Biochemist: The target is the organic hydroperoxide resistance protein from Bacillaceae, and the binder is a 65-residue miniprotein.
Target sequence: MMEPVYSVTVNAKGGREGNVYTEEGPLNLDVTTPAILGGKGQLRTNYLELFGASIAACYQNAVQQAAGIDDHADETFADVAAQVDVLKDPERGGHRLSILLHVKFYGGRFNELLDQRVIDEASGLCPLIKALEGECDFSIRKY
Starting binder sequence: RERLGDYLYDIYEKISYRGRVMYVLDVWDADGDLDYPDFTHYSRSRASAEEMIRNYPENEARWNR

This is the structural model for those sequences.
Amino acid sequence: MMEPVYSVTVNAKGGREGNVYTEEGPLNLDVTTPAILGGKGQLRTNYLELFGASIAACYQNAVQQAAGIDDHADETFADVAAQVDVLKDPERGGHRLSILLHVKFYGGRFNELLDQRVIDEASGLCPLIKALEGECDFSIRKY
Amino acid sequence: RERLGDYLYDIYEKISYRGRVMYVLDVWDADGDLDYPDFTHYSRSRASAEEMIRNYPENEARWNR
């Protein structure tokens, strides 16, 4: 069994209208469950937003690594938006996810060939994309 | 490459990092640069890839609003 190079534990309590936190870190958020999924749908963070945020952050960082940018970051060369869709699942019942990454490159530092190379390389650098590959519908578009 | 209206597309199989067969849909603007796709979709079934390309013109229009 390989030893992990990094570990974090995130806790959840209080059910659909509860809280997520780390014991010694800065994460501490009240959460809700969207009404379509059985919650109250309050104006609070929900777990789909947390999922989307983790994917967007991971991929955006991977894009910067692929572009060769040491991000101590006063400059952004790309923005990533992770759209998380909840769809009905006609084959298995219930709901399933579809993930769409919208990627926008800024400035004249990138041309189309470099943009696509960065996208291809970034998918290999983000552990979250590797975890999802072949498991759910997943798309990348440039805009 | 196949054609759907203003778009070209291809659906092919690929092996994921975990060794699973997955289906890849690449889409190009037919009047644009054809070296690299504008959109790529990964799924576990060819049916999902086929559904995505059928809906792509409407989806692309919506995304660009």
The structures are computed, and so is every effect, by comparing a structure prediction model's scores for the interfaces; nothing here is measured.
Does Tyr42Lys/Met52Tyr improve complementarity at the interface with the target?

Structural biologist: No, predicted binding worsens. In the starting binder, Tyr42 sits on strand 4, where its backbone pairs with the target's Phe138 and its ring rests against that same residue. Met52, on helix 1, only grazes the target's Ser139. The model finds no reliable placement for the variant, so its new contacts can't be read. One likely factor is that lysine swaps an aromatic ring for a flexible charge beside Phe138, but the two mutations aren't separated. The start remains the current lead.

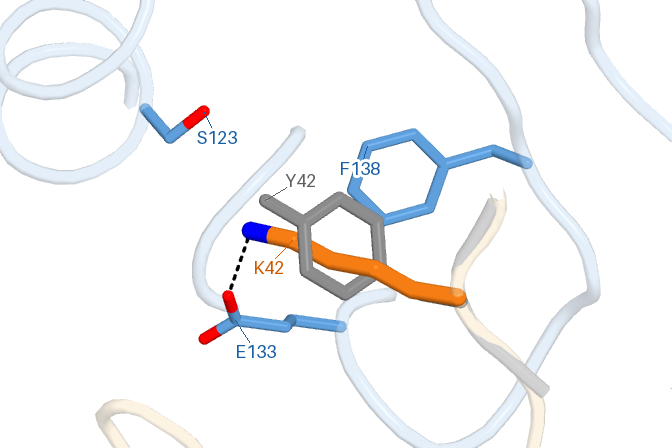
Close-up of Tyr42Lys, with the old side chain in gray, the new one in orange and the target's Ser123, Glu133 and Phe138 in blue. Each close-up shows one of several predicted models, with close polar atoms joined by dashes; the text goes by what most predictions agree on, which may be fewer bonds.

Biochemist: Is His41Arg/Met52Leu something I'd regret ordering, binding-wise?

Structural biologist: Probably; binding is predicted to get worse. The binder's His41, also on strand 4, packs against the target's Asp137 and hydrogen-bonds to its Ser139. Arginine's positive charge might be expected to suit Asp137, yet the variant loses and has no dependable modelled pose. The contacts don't explain why, and Met52Leu may share the blame. Neither mutation is kept.

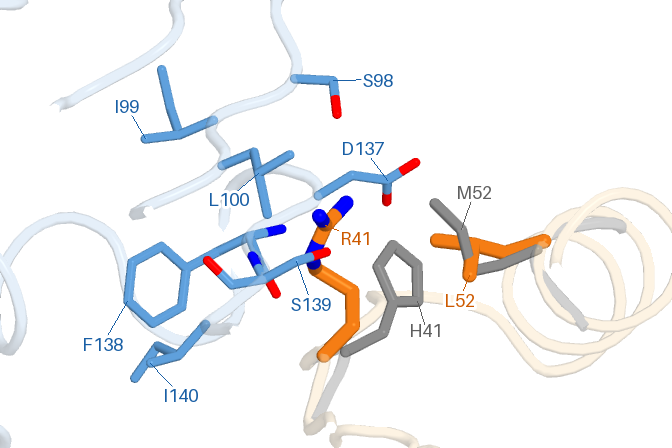
Close-up of His41Arg and Met52Leu laid onto the earlier design's pose, with the target's Asp137, Phe138 and Ser139 among the residues drawn.

Biochemist: Imagine a version that differs from the current lead only by Phe39Leu/Thr40Ser. How would its affinity for the target compare?

Structural biologist: Higher, by prediction. Phe39 lies on strand 4 against the target's Ser139 and Arg141; Leu39 keeps only the Arg141 contact. At position 40 the backbone pairing with the target's Ile140 is the same with serine as with threonine. So the listed contacts shrink a little while the prediction improves, and they don't tell us why. Both mutations carry forward into the new lead.

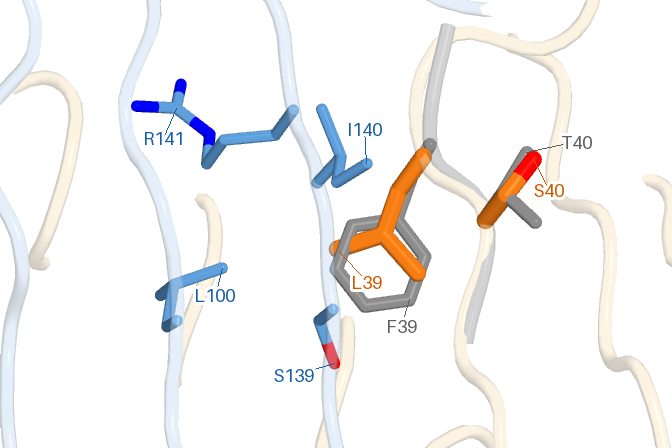
Close-up of Phe39Leu and Thr40Ser beside the target's Leu100, Ser139, Ile140 and Arg141.

Biochemist: Good or bad for binding: Ser16Thr/Leu39Pro?

Structural biologist: Bad, as predicted. Ser16, on the binder's strand 2, packs on the target's Glu133, and Leu39 covers Arg141. The model can't place this variant with confidence. Proline is the likelier problem: it has no backbone N-H to offer and often disrupts strands, and position 39 lies between two residues whose backbones pair with the target. That is an inference, since Ser16Thr came along too. The lead stays as it was.

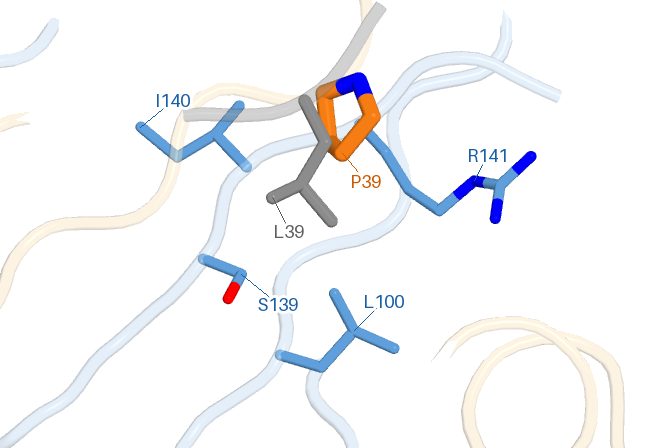
Close-up of Leu39Pro beside the target's Leu100, Ser139, Ile140 and Arg141.

Biochemist: Does Met22Gln/Asp38Asn improve complementarity at the interface with the target?

Structural biologist: No, predicted binding is about unchanged. Met22, on strand 3, packs on the target's Glu133; Gln22 touches Glu133 and Gly134 only lightly. Asp38, on strand 4, pairs through its backbone with the target's Lys142, and Asn38 does the same. That pairing probably survives because it doesn't depend on the side chain. Neither mutation is adopted.

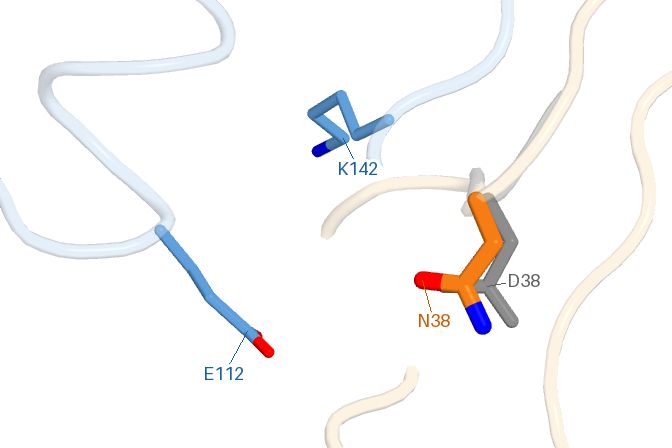
Close-up of Asp38Asn beside the target's Glu112 and Lys142.

Biochemist: Is Leu39Phe/Met52Phe something I'd regret ordering, binding-wise? It puts the original residue back at 39.

Structural biologist: Probably; the prediction is for worse binding. Leu39 packs on the target's Arg141, while Met52 on the helix hardly reaches Ser139. With both changed to phenylalanine, the model gives no trustworthy pose. The result agrees with leucine being preferred to phenylalanine at 39, but Met52Phe could also be responsible. Leu39 and Met52 stay.

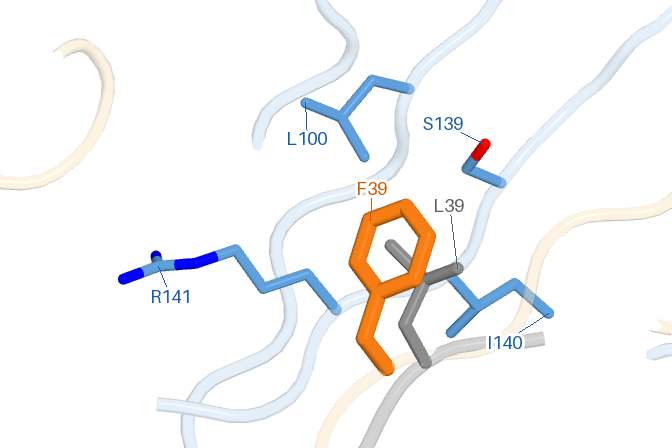
Close-up of Leu39Phe beside the target's Leu100, Ser139, Ile140 and Arg141.

Biochemist: Take the current lead and change only Ser40Tyr/Glu51Leu. How would its affinity for the target compare?

Structural biologist: Roughly the same, by prediction. Ser40 contributes backbone pairing with the target's Ile140. Tyr40 keeps that, packs on Gln116 and Ile119, and hydrogen-bonds through its side chain to the backbone of Gln116. The binder's Lys14 also gains a salt bridge with the target's Asp120. Residue 51, on helix 1, has no steady contact either way. The contacts don't show why these additions bring no predicted gain. The lead keeps Ser40 and Glu51.

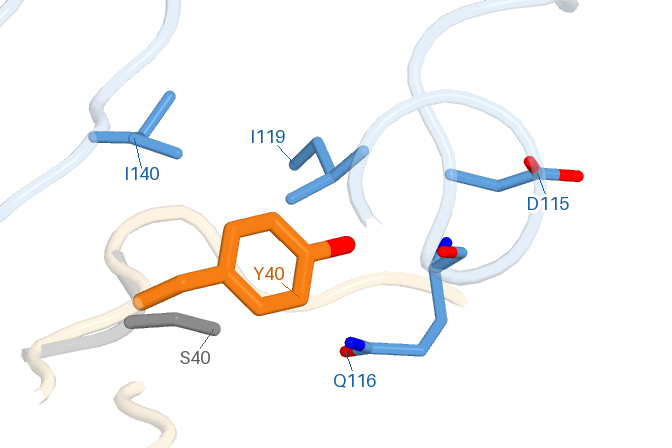
Close-up of Ser40Tyr beside the target's Asp115, Gln116, Ile119 and Ile140.

Biochemist: Good or bad for binding: Leu39Ala/Ser40Met?

Structural biologist: Bad, according to the prediction. Leu39 rests on the target's Arg141, and Ser40 pairs by backbone with Ile140. The variant has no settled pose, so what replaces those contacts is unknown. Alanine has less nonpolar surface to lay against Arg141, which may matter, though Ser40Met can't be excluded as the cause. The lead doesn't change.

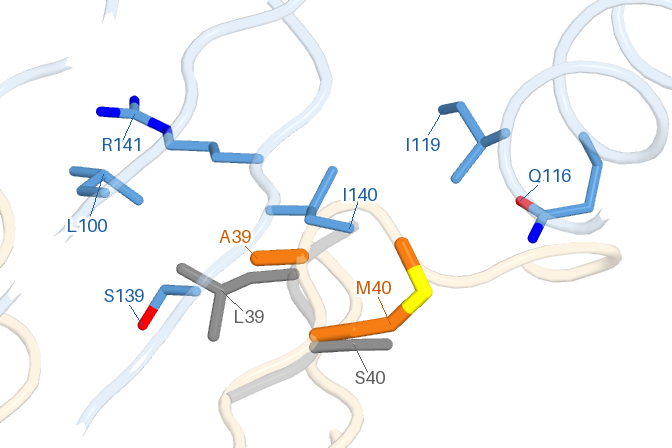
Close-up of Ser40Met and Leu39Ala, with the target's Gln116, Ile119, Ile140 and Arg141 among the residues drawn.

Biochemist: Does Arg18Asn/Asp33Asn improve complementarity at the interface with the target?

Structural biologist: Yes, binding is predicted to improve. Both residues are in binder loops. Arg18 hydrogen-bonds through its side chain to the backbone of the target's Lys130, Ala131 and Glu133 and packs on Ala131; Asn18 keeps only the bond to Lys130. Asp33 makes no steady contact, whereas Asn33 packs on and hydrogen-bonds to the target's Glu112. Removing a negative charge near that glutamate plausibly helps. The binder's Arg20 also gains packing on Glu135. The mutations aren't separated, and both join the lead.

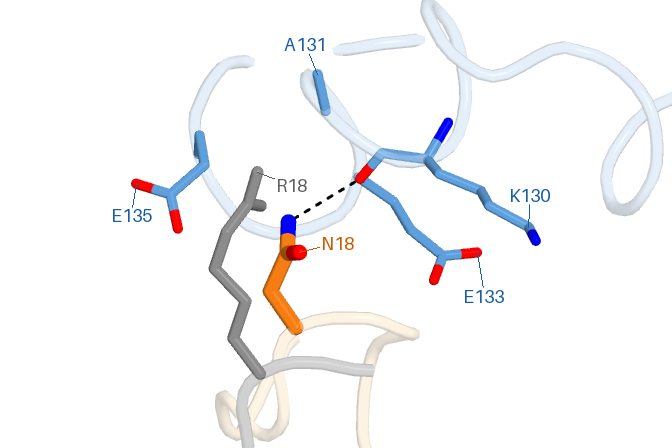
Close-up of Arg18Asn beside the target's Lys130, Ala131, Glu133 and Glu135.

Biochemist: Is Leu39Asn/Tyr42Phe something I'd regret ordering, binding-wise?

Structural biologist: Probably; binding is predicted to get far worse. Leu39 packs on the target's Arg141, and Tyr42 pairs with and packs on Phe138. No reliable pose emerges for the variant. Phe42 keeps an aromatic ring and loses only the hydroxyl, so the polar asparagine in leucine's place is a reasonable suspect, but not a proven one. Leu39 and Tyr42 remain.

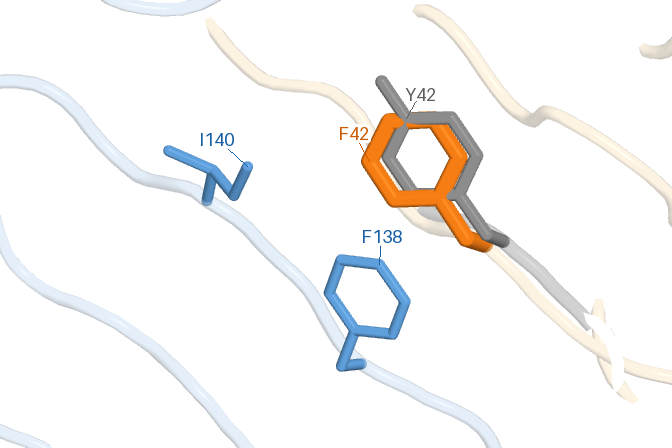
Close-up of Tyr42Phe beside the target's Phe138 and Ile140.

Biochemist: Suppose the current lead is altered only by Tyr17Asp/Met22Arg. How would its affinity for the target compare?

Structural biologist: Lower, by prediction. Tyr17, in a binder loop, packs on the target's Gly124, Lys130 and Glu133, and its backbone hydrogen-bonds to Glu133. Asp17 has no steady contact at all. Arg22 only skims Glu133 and Gly134, where Met22 packs, and Arg20 loses its packing on Glu135. Placing a negative aspartate near Glu133 likely hurts, though Met22Arg may add to the loss. Both are dropped.

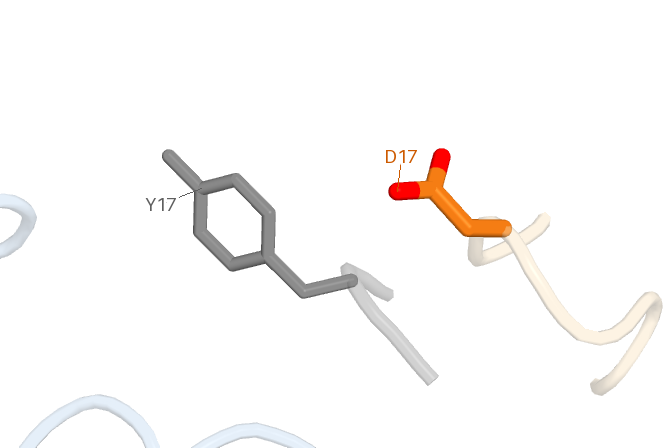
Close-up of Tyr17Asp, with the old binder laid onto the new pose and no target residue near enough to be drawn.

Biochemist: Good or bad for binding: Asn33Ser/Ser43Phe?

Structural biologist: Bad, and by a wide margin in the prediction. Asn33 hydrogen-bonds to the target's Glu112 and packs on it. Ser43, on strand 4, lies at the edge of contact with Asp137. The variant's pose is too uncertain to read. A bulky, nonpolar phenylalanine next to a charged aspartate is a plausible cause, but Asn33Ser changes a real contact too. The lead keeps Asn33 and Ser43.

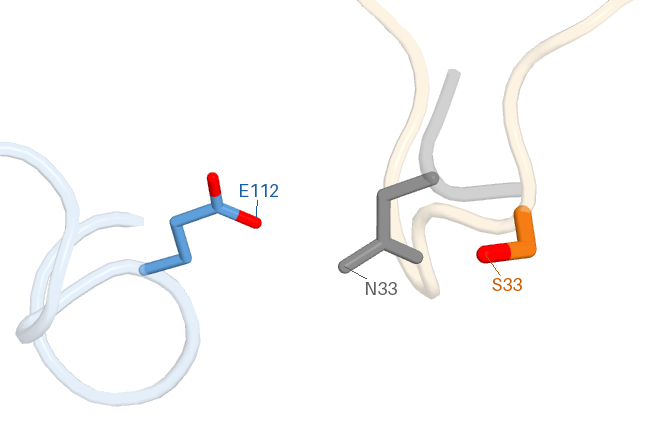
Close-up of Asn33Ser beside the target's Glu112.

Biochemist: Does Ser16Asp/Tyr42His improve complementarity at the interface with the target?

Structural biologist: No, predicted binding worsens. Asp16 still packs on the target's Glu133, but now sets negative against negative. His42 keeps the backbone pairing with Phe138 and loses the packing. Elsewhere, Ser43 gains a hydrogen bond to Asp137, while Arg20 and Met22 lose their packing on Glu135 and Gly134. The like charges and the lost packing could each contribute. The lead stands.

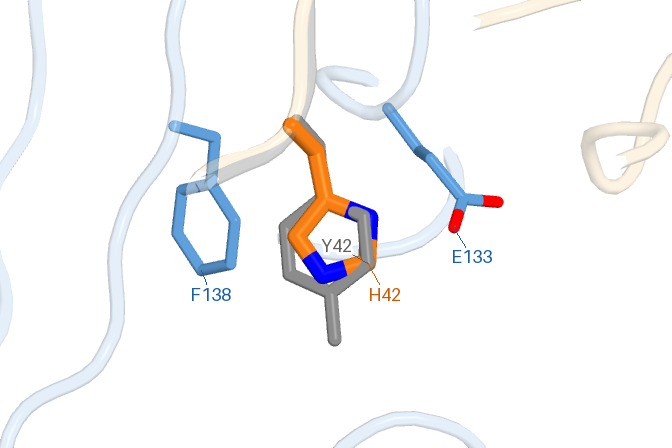
Close-up of Tyr42His beside the target's Glu133 and Phe138.

Biochemist: Is Tyr36Val/Ser45Arg something I'd regret ordering, binding-wise?

Structural biologist: No, it is predicted to improve binding, and by a large step. Tyr36, in a loop, packs on the target's Leu113 and Gln116; Val36 packs on both and on Glu112 as well. Residue 45, in another loop, goes from no steady contact to an arginine near the target's Arg96, a pairing of like charges. Ser43 also gains a hydrogen bond to Asp137. The valine looks the likelier source, as a compact nonpolar side chain suits Leu113, but no variant isolates it. Both mutations enter the lead.

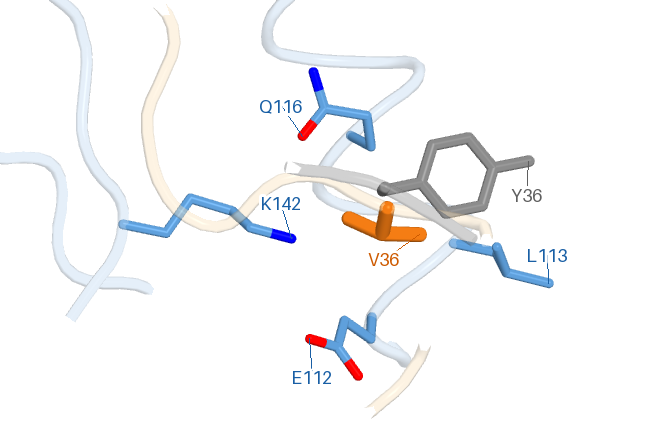
Close-up of Tyr36Val beside the target's Glu112, Leu113, Gln116 and Lys142.

Biochemist: Picture the current lead with only Asn18Phe/Arg44Phe added. How would its affinity for the target compare?

Structural biologist: Much lower, by prediction. Asn18 hydrogen-bonds through its side chain to the backbone of the target's Lys130 and Glu133; phenylalanine's side chain can't, and it merely brushes Glu133. Phe44 still packs on Gly134, as Arg44 does. The whole pose shifts: Tyr17 loses its packing on Lys130 and its backbone bond to Glu133, and Ser16 leaves Glu133. New packing by Lys14 on Gln116, Tyr17 on Asp120 and Met22 on Phe138 doesn't compensate. Neither phenylalanine is kept.

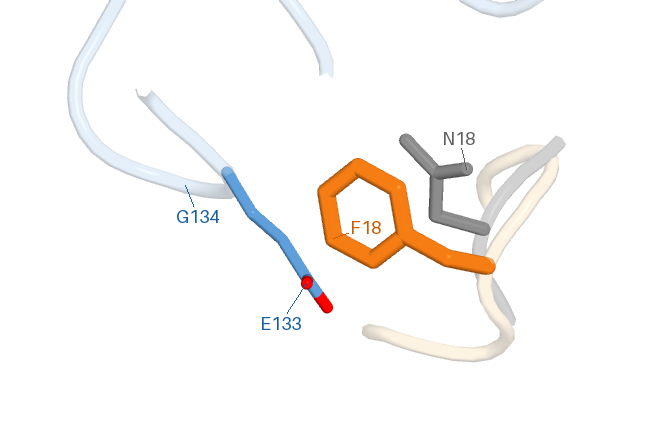
Close-up of Asn18Phe, with the old binder laid onto the new pose, beside the target's Glu133 and Gly134.

Biochemist: Good or bad for binding: Tyr42Ser/Arg44Met?

Structural biologist: Bad, the prediction says. Ser42 keeps the backbone pairing with the target's Phe138 and adds a side-chain hydrogen bond to that residue's backbone, but the ring's packing is gone. Met44 still packs on Gly134. The extra hydrogen bond probably doesn't repay the lost aromatic surface, although Arg44Met also removes a positive charge near the target's Glu135. Tyr42 and Arg44 stay.

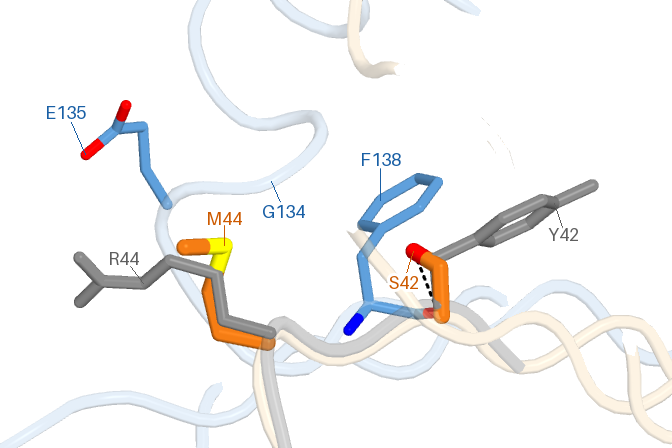
Close-up of Tyr42Ser and Arg44Met beside the target's Gly134, Glu135 and Phe138.

Biochemist: Does Asn18Gly/Met52Phe improve complementarity at the interface with the target?

Structural biologist: No, binding is predicted to worsen. Gly18 has no side chain, so the hydrogen bonds to the backbone of Lys130 and Glu133 disappear, a likely part of the loss. Phe52 grazes Ser139 much as Met52 does. Pro37 gains a backbone hydrogen bond to the target's Lys142, but Arg20 loses packing on Glu135, and Ser43 and Ser48 lose their hydrogen bonds to Asp137. The lead is unchanged.

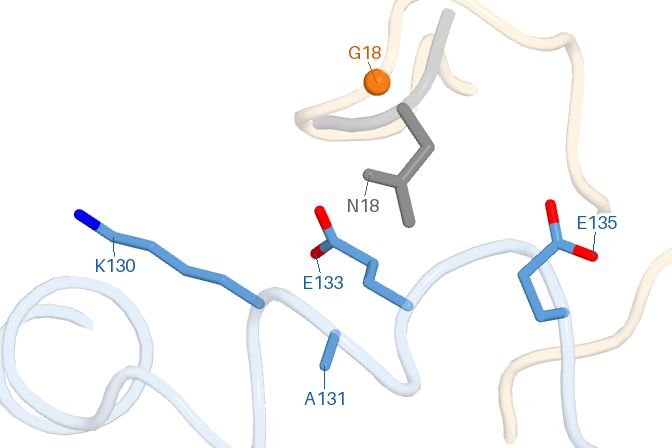
Close-up of Asn18Gly beside the target's Lys130, Ala131, Glu133 and Glu135.

Biochemist: Is Tyr17Leu/Ser43Phe something I'd regret ordering, binding-wise?

Structural biologist: Probably; predicted binding gets far worse. Tyr17 packs on the target's Lys130 and Glu133, with a backbone hydrogen bond to Glu133, and Ser43 hydrogen-bonds to Asp137. The variant has no confident placement. Phe43 can't make that side-chain hydrogen bond, and Leu17 gives up the aromatic ring; either could be at fault. Neither is carried forward.

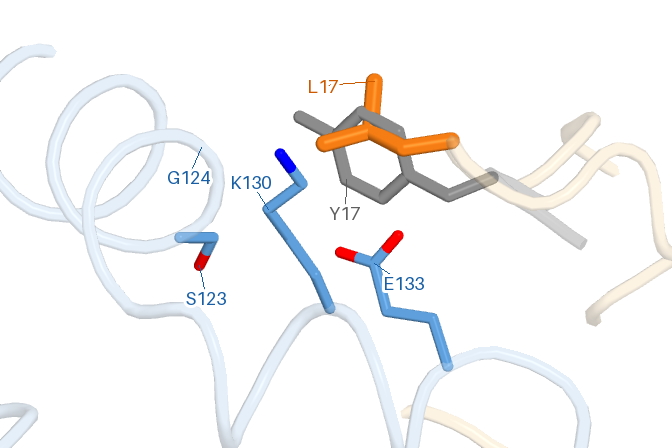
Close-up of Tyr17Leu beside the target's Ser123, Gly124, Lys130 and Glu133.

Biochemist: Which design ends up as the overall best?

Structural biologist: The one carrying Arg18Asn, Asp33Asn, Tyr36Val, Phe39Leu, Thr40Ser and Ser45Arg, predicted to bind far better than the start.
Final binder sequence: RERLGDYLYDIYEKISYNGRVMYVLDVWDADGNLDVPDLSHYSRRRASAEEMIRNYPENEARWNR

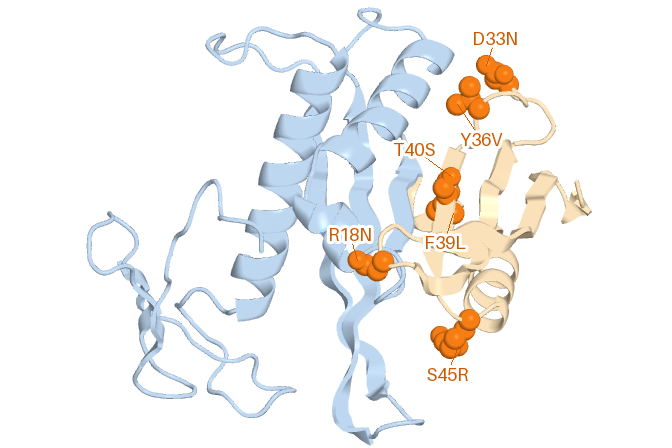
The whole final complex, with the target in pale blue, the binder in pale orange and the side chains that differ from the start as orange spheres.

Biochemist: So what does this target want from a binder?

Structural biologist: The predictions favor a strand 4 that pairs by backbone with the target's Phe138, Ile140 and Lys142, through binder residues 42, 40 and 38. Keep Tyr at 42: Lys, Phe, His and Ser all sit in losing variants, though never alone. At 39, Leu against Arg141 is favored over Phe, Pro, Ala and Asn, with the same caveat. Position 40 tolerates Ser or Tyr.

In the loops, the predictions favor Tyr at 17, a small polar Asn at 18 to reach the target's backbone, uncharged Asn at 33 beside Glu112, and compact, nonpolar Val at 36 against Leu113 and Gln116. Small, polar Ser43 suits Asp137; both variants with Phe there fall far behind, each with a second mutation.

The target's Glu112, Glu133, Glu135 and Asp137 make this an acidic surface, so avoid adding negative charge. Arg20, which forms a salt bridge with Glu135, is worth keeping. Positive charge isn't a cure-all, though: His41Arg and Met22Arg both appear in losing variants. Trp63, packed on Leu100, His102 and Arg141, and Asn64, hydrogen-bonded to Arg141, were never varied, so their importance is only suggested by their contacts.